# Substitutions in a minibinder against a SnoaL-like domain-containing protein

The target is a SnoaL-like domain-containing protein from Actinomycetes.

Target sequence: MTGTPTAAPFLTAWFEILDGDEPSRILDLISDDFSLSILFSTGDGNATDFAGDRAALVGYLEQRERGTRTHHLLSATTLGQDELFLGEVRRAGVPEASFVAAGRVNGEGRLQRLLIGRSSEIRFT

Starting binder sequence: MTEKERVEIIYEELEGLYRELLENPELLEEIIRRSARSIAEAIKKYGITREDVEAAKKLLPPPKSKEEAEYLRYNFESAVYGIAGSFDFEFN

Structure prediction before any mutation:
């Protein structure tokens, strides 16, 4: 969609890189004080938390199954420094989960905060 | 396999990462990348649970200072959750 403005340009690029051939490039986009939290709904009334910073992202990127999951935009908006992104995770092209992401981009254009909620039970498509 | 055996297996992996991060902080990302593959393989092969990882973490030496505690929280604990935590959701 090169001719249409993207409502959350940073997170769109972030997920494109993460889904592509060199996902470790996202490590060049975070601030020195970057922090991340992801809440995963497991679908049995439980949830688990994945929280960390650059080191967690390095660990995740190294162990993750590459070329399997893609992150698809459903809707997005930007509120000041914060991007809000509603998306769908597909595994091998098959919908697997819905997620919402909030990303704060600092004055230097780097991702400072990333908050994600992911559910395998709730769908927006 | 017993809980004790699983904890001992993952402890060896975590202790190696822990020691390397303290001894060679300038090589942080290289150390994490090497350890991530070994830790992930051990988790898959032996059915290591999140609880086993937490039990093994408690066996590690306490940090020697507040500064060391913060370094380990941001680098060791964070890396371990990046490696082990994502298994709950990518491989289940």

All structures and outcomes here are computed predictions, and none has been tested by experiment.

## Round 1: Arg50His/Ile83Tyr

Problem: The starting binder is our reference, the best design so far. Its Arg50, in helix 3, grazes target Thr48, while Ile83, in helix 4, rests against target Gly59 and Gln63. Would Arg50His/Ile83Tyr tighten or loosen the grip on the target?

Solution: Neither, by prediction, so the reference stays. Neither new residue makes steady contact. The binder shifts, gaining packing against target Phe50, Val58 and Gln63 while its Ser78 loses hydrogen bonds, changes that may cancel out.

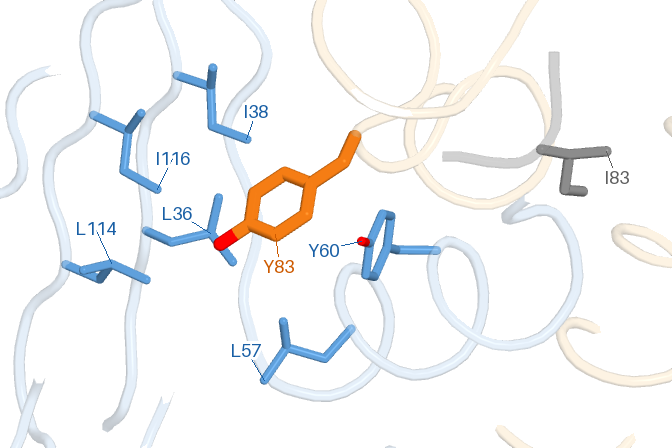
Ile83Tyr near target Ile38, Leu57 and Tyr60, with the old side chain gray, the new one orange and target residues blue. In every panel, a dashed line is a polar contact in that particular model; some don't hold up in repeat predictions, and the text doesn't count them.

## Round 2: Glu29Gly/Arg37Val

Problem: In binder helix 2, Glu29 forms a salt bridge with target Arg54, and Arg37 forms one with target Glu62. What happens to binding if we go with Glu29Gly/Arg37Val?

Solution: Predicted binding gets weaker, and the binder has no reliable placement. Neither replacement is charged, so losing the salt bridges is a likely cause.

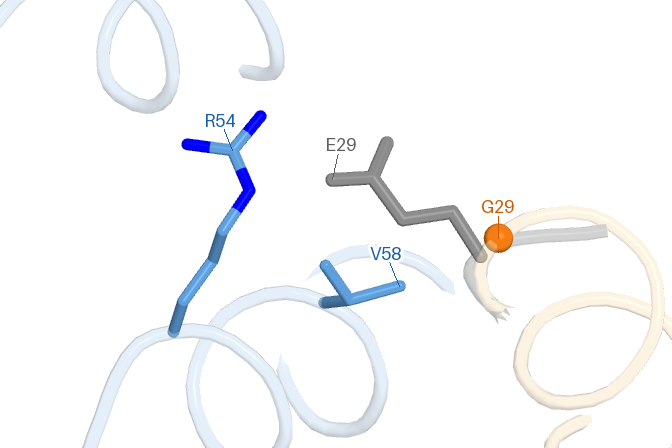
Glu29Gly with target Arg54 and Val58.

## Round 3: Arg50Ser/Gly82Leu

Problem: Binder Arg50 brushes target Thr48, and Gly82, in helix 4, shares a backbone hydrogen bond with target Tyr60. Weaker or stronger: the binder with Arg50Ser/Gly82Leu?

Solution: Weaker, as modelled, with the new contacts uncertain. Glycine lets a helix approach its partner closely, so leucine may crowd the target, although Arg50Ser could contribute.

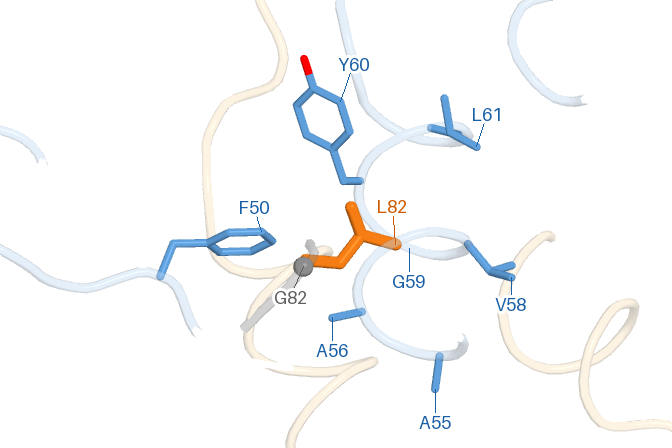
Gly82Leu with target Ala56, Gly59 and Tyr60.

## Round 4: Glu29Ala/Tyr81Val

Problem: Binder Glu29 pairs with target Arg54 and touches Val58, while Tyr81, in binder helix 4, lies against target Phe50. Can you tell whether Glu29Ala/Tyr81Val improves or worsens binding?

Solution: It worsens predicted binding, and no dependable arrangement emerges. Alanine removes a charge and valine an aromatic ring, and either loss could be responsible.

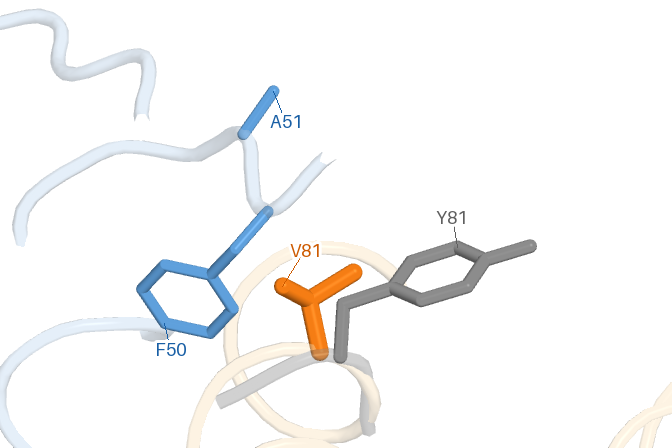
Tyr81Val with target Phe50 and Ala51.

## Round 5: Glu29Arg/Tyr74Phe

Problem: Binder Glu29 bridges to target Arg54, and Tyr74, in helix 4, just reaches target Asp53 and Ala55. Would Glu29Arg/Tyr74Phe tighten or loosen the grip?

Solution: Loosen it, the prediction says, leaving the binder's position unclear. Arginine probably repels target Arg54. Every Glu29 replacement has fared worse, which suggests the acid matters, though each came with a second substitution.

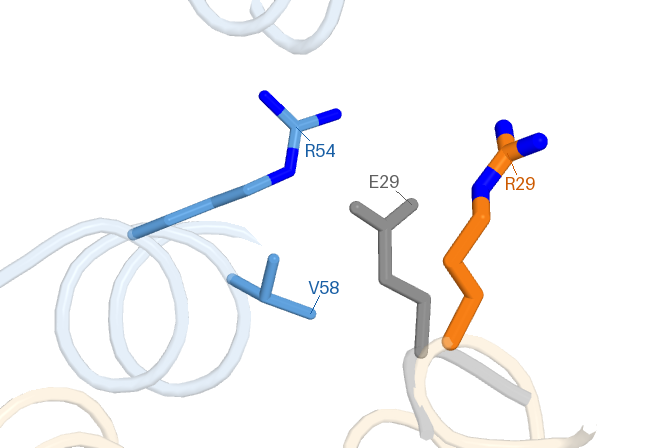
Glu29Arg with target Arg54 and Val58.

## Round 6: Ile32Lys/Ser78Ile

Problem: Ile32, in binder helix 2, sits against target Ala55 and Val58. Ser78, in binder helix 4, hydrogen-bonds to the target's Asp53 side chain and the backbone of Asp53 and Ala56. What happens to binding with Ile32Lys/Ser78Ile?

Solution: It is expected to weaken, and the new contacts cannot be assigned. Lysine brings charge to a nonpolar patch, and isoleucine replaces a small hydrogen-bonding side chain with a bulky one. Both could hurt.

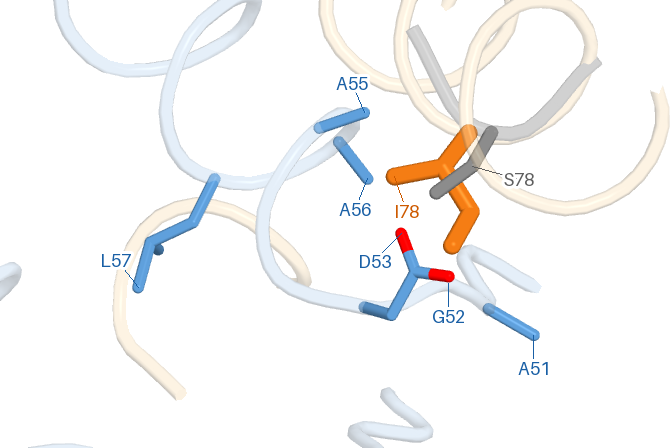
Ser78Ile with target Asp53, Ala55 and Ala56.

## Round 7: Arg19Glu/Phe91Ile

Problem: Binder Arg19, in helix 1, and Phe91, in the C-terminal loop, make no consistent contact with the target. Weaker or stronger: the binder with Arg19Glu/Phe91Ile?

Solution: Neither; computed binding is about the same, and the start remains the reference. The new residues also lack steady contacts, which probably explains why so little changes.

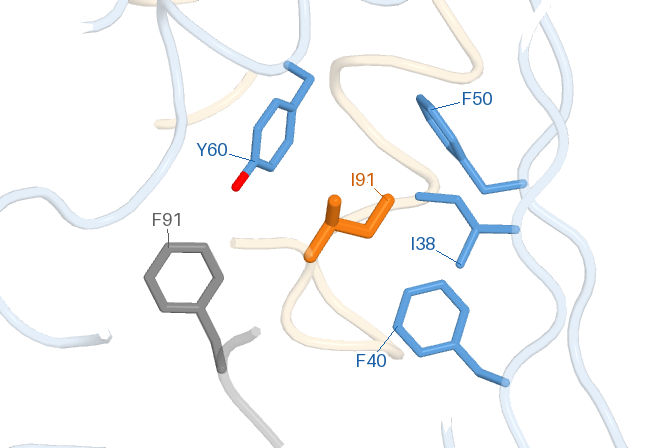
Phe91Ile with target Ile38, Phe40, Phe50 and Tyr60.

## Round 8: Ser78Ile/Phe91Ala

Problem: Binder Ser78 hydrogen-bonds to target Asp53 and Ala56, whereas binder Phe91 has no regular partner. Does Ser78Ile/Phe91Ala improve or worsen binding?

Solution: It worsens modelled binding, with no trustworthy placement. Ser78Ile is the likelier cause, since it removes a bonded hydroxyl and also featured in round 6, but it is never tested alone.

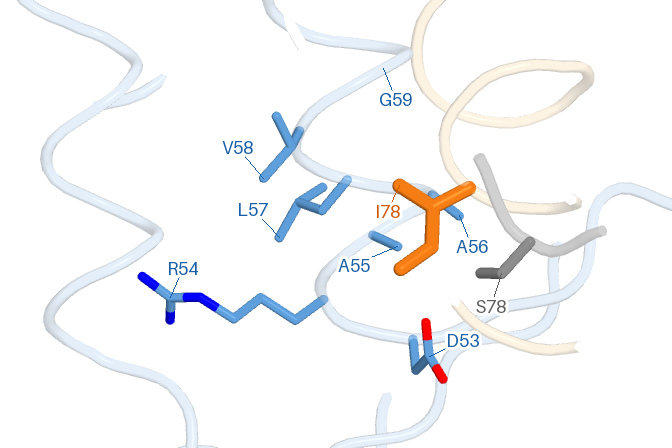
Ser78Ile with target Asp53, Ala56 and Gly59.

## Round 9: Glu77Asn/Glu90Gly

Problem: Glu77, in binder helix 4, has no steady target contact. Glu90, in the terminal loop, hydrogen-bonds to target Tyr60 and lies against both Tyr60 and Arg69. Would Glu77Asn/Glu90Gly tighten or loosen the grip?

Solution: Tighten it, by prediction, and this variant becomes the reference. Neither new residue engages the target steadily. The binder shifts, bringing its Arg33 onto target Val58 and its Tyr74 onto target Gly52, while its Ser78 loses the bonds to target Asp53 and its Ile83 leaves target Gly59. These contacts do not clearly explain the gain; reduced negative charge or a more flexible loop might.

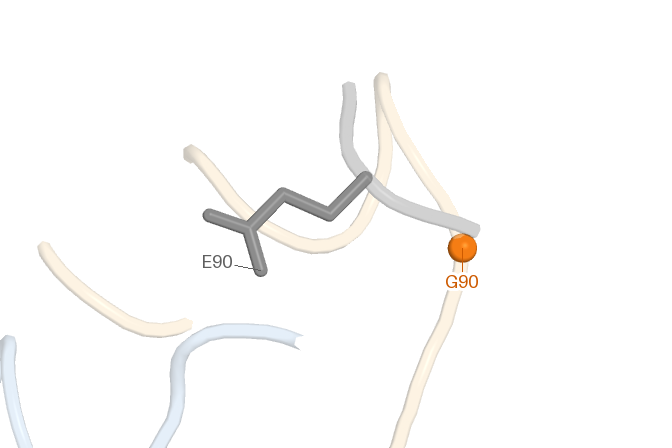
Glu90Gly, with no target residue near enough to be drawn.

## Round 10: Ser78Asp/Ala84His

Problem: In the new reference, binder Ser78 rests against target Ala56, and Ala84, also in helix 4, has no lasting contact. What happens to binding if we go with Ser78Asp/Ala84His?

Solution: Predicted binding gets much weaker, and the complex is poorly defined. Aspartate may be repelled by target Asp53, and the larger histidine may disturb the binder's own packing.

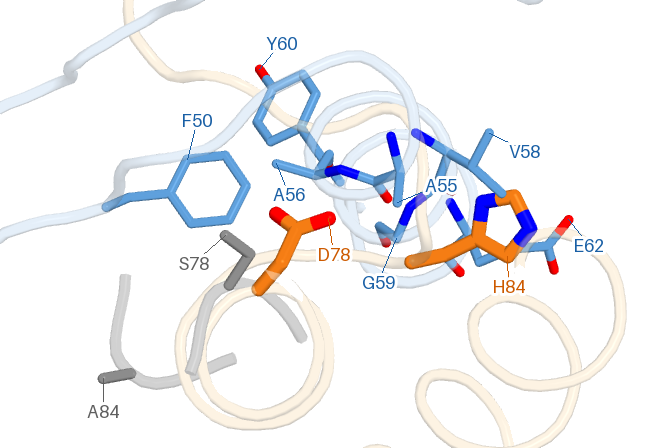
Ser78Asp/Ala84His with target Phe50, Ala56 and Tyr60.

## Round 11: Tyr74Trp/Ser78Ile

Problem: Binder Tyr74 and Ser78 lie against target Gly52 and Ala56, respectively. Weaker or stronger: the binder with Tyr74Trp/Ser78Ile?

Solution: Far weaker, as computed, without a reliable set of contacts. Both substitutions add bulk to the same face of helix 4, which may hold it away from the target.

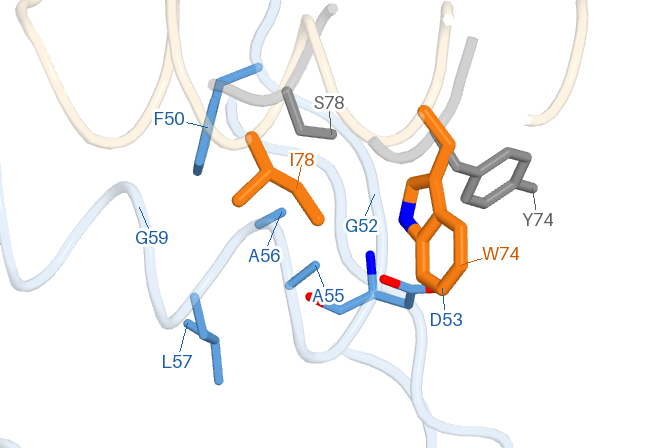
Tyr74Trp/Ser78Ile with target Gly52, Asp53 and Ala56.

## Round 12: Ser78Val/Gly82Tyr

Problem: Binder Ser78 touches target Ala56, and Gly82, one turn along, skims target Phe50 and Gln63. Can you tell whether Ser78Val/Gly82Tyr improves or worsens binding?

Solution: It greatly worsens predicted binding, and the binder's placement is doubtful. As in rounds 3 and 11, this face of helix 4 seems to have little room for larger side chains.

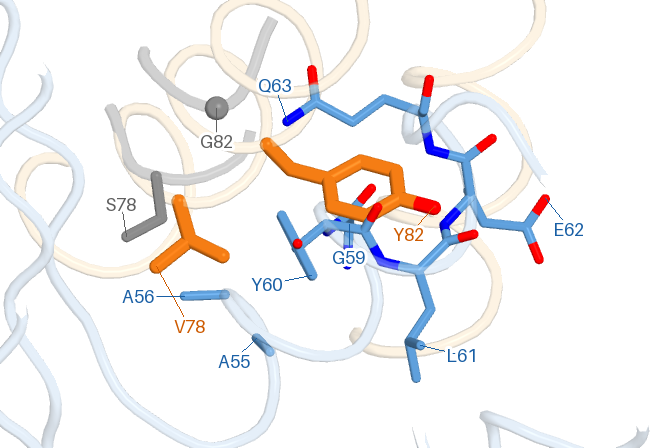
Ser78Val/Gly82Tyr with target Ala56, Gly59, Tyr60 and Gln63.

## Round 13: Arg33Val/Gly82Ala

Problem: Arg33, in binder helix 2, lies across target Val58 and Glu62, while binder Gly82 lightly touches target Phe50 and Gln63. Would Arg33Val/Gly82Ala tighten or loosen the grip?

Solution: Loosen it sharply, according to a prediction that leaves the contacts unresolved. Even a methyl group may be too much at position 82, but valine's shorter reach at 33 could also account for the drop.

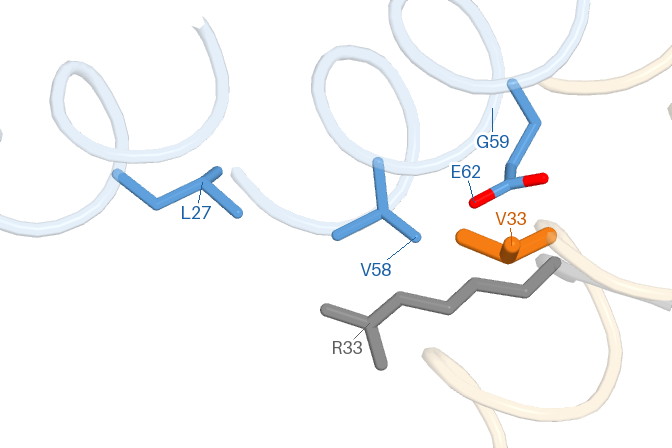
Arg33Val with target Leu27, Val58, Gly59 and Glu62.

## Round 14: Tyr74Lys/Phe89Tyr

Problem: Binder Tyr74 sits on target Gly52, and Phe89, at the end of helix 4, contacts target Phe40 and Glu96. What happens to binding with Tyr74Lys/Phe89Tyr?

Solution: Predicted binding improves greatly, and both substitutions join the reference. Lys74 forms a salt bridge with target Asp53, while Tyr89 has no steady contact. Binder Ser78 regains its hydrogen bonds to Asp53, and binder Ile83 returns to target Gly59. The binder gives up Ser78's packing against target Ala56 and Arg50's hydrogen bond to target Thr48. The new charge pair plausibly seats helix 4 better, though its effect cannot be separated from that of Phe89Tyr.

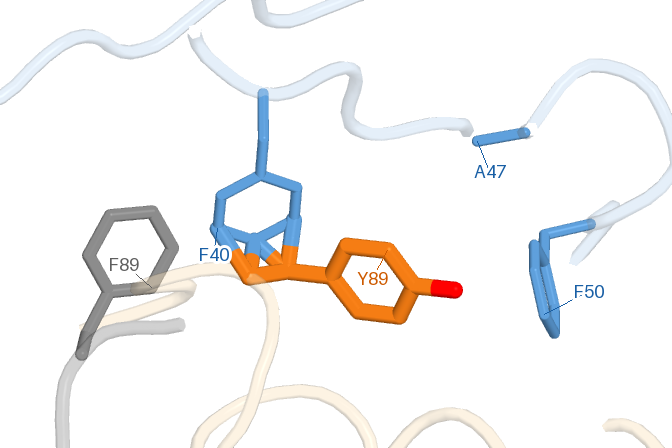
Phe89Tyr with target Phe40, Ala47 and Phe50.

## Round 15: Gly90Ile/Asn92Leu

Problem: In the binder's terminal loop, Gly90 has no steady partner, and Asn92 grazes target Tyr60, Arg64, Glu65 and Arg69. Weaker or stronger: the binder with Gly90Ile/Asn92Leu?

Solution: Much weaker, as modelled, with no convincing bound arrangement. Branched isoleucine may restrict the loop, and leucine may be ill suited to those largely charged neighbors.

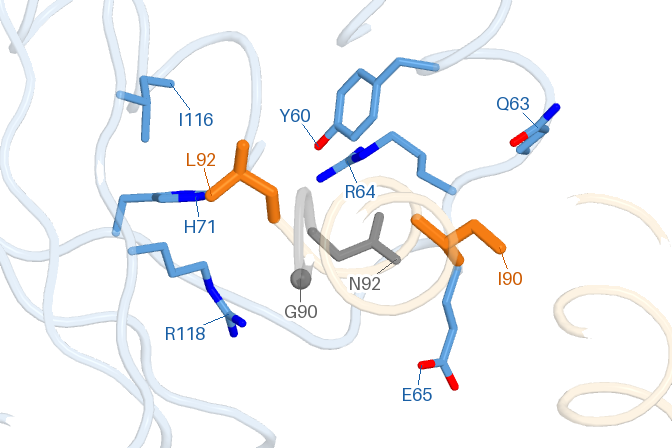
Gly90Ile/Asn92Leu with target Tyr60, Gln63, Arg64 and Glu65.

## Round 16: Asp88Phe/Phe91Ile

Problem: Asp88, in binder helix 4, only brushes target Phe40, and binder Phe91 now rests against target Tyr60. Does Asp88Phe/Phe91Ile improve or worsen binding?

Solution: It improves predicted binding, giving a new reference. Ile91 contacts both Ile38 and Tyr60 of the target, and binder Asn92 gains a backbone hydrogen bond to Tyr60. Phe88 makes no steady contact. Isoleucine may fit this hydrophobic patch better now that the loop engages it through position 91, as it did not in round 7. Removing the charge at 88 may also help.

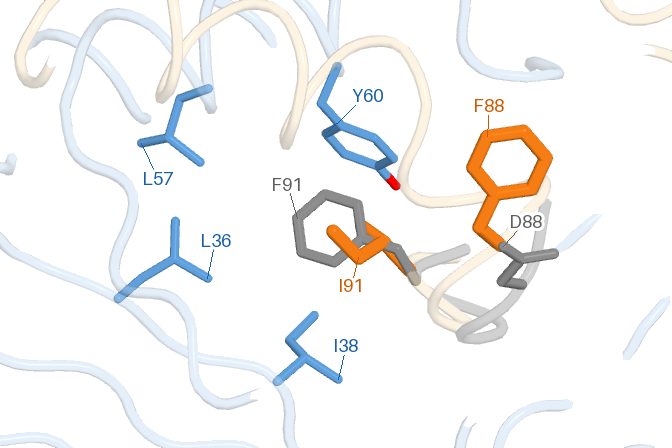
Asp88Phe/Phe91Ile with target Leu36, Ile38, Leu57 and Tyr60.

## Tyr74Lys/Glu77Asn/Asp88Phe/Phe89Tyr/Glu90Gly/Phe91Ile

The best design in the series carries the substitutions from rounds 9, 14 and 16. It is predicted to bind far better than the start, and its interface is modelled with confidence.

Final binder sequence: MTEKERVEIIYEELEGLYRELLENPELLEEIIRRSARSIAEAIKKYGITREDVEAAKKLLPPPKSKEEAEYLRKNFNSAVYGIAGSFFYGIN

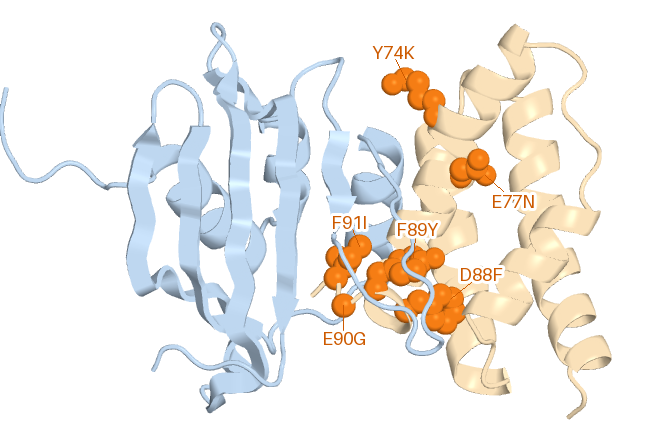
The whole complex, with the target pale blue, the binder pale orange and side chains that differ from the start as orange spheres.

## What this target wants from a binder

On binder helix 2, the predictions favor complementary charges around a nonpolar contact: an acid at 29 for target Arg54, a base at 37 for target Glu62, and a hydrophobic residue at 32 for target Ala55 and Val58. Binder Arg33 and Ala36 add packing along the same target helix.

On helix 4, they favor lysine at 74 and a small hydroxyl side chain at 78, both engaging target Asp53, along with glycine at 82. Aromatic residues at 81 and 89 meet target Phe50 and Phe40 in the final design. In the terminal loop, they favor glycine at 90, a branched hydrophobic residue at 91 for target Ile38 and Tyr60, and a polar residue at 92.

Because substitutions come in pairs, each preference is an inference. The most consistent predicted losses suggest avoiding removal of the acid at binder position 29, bulk or negative charge at 78, and anything larger than glycine at 82.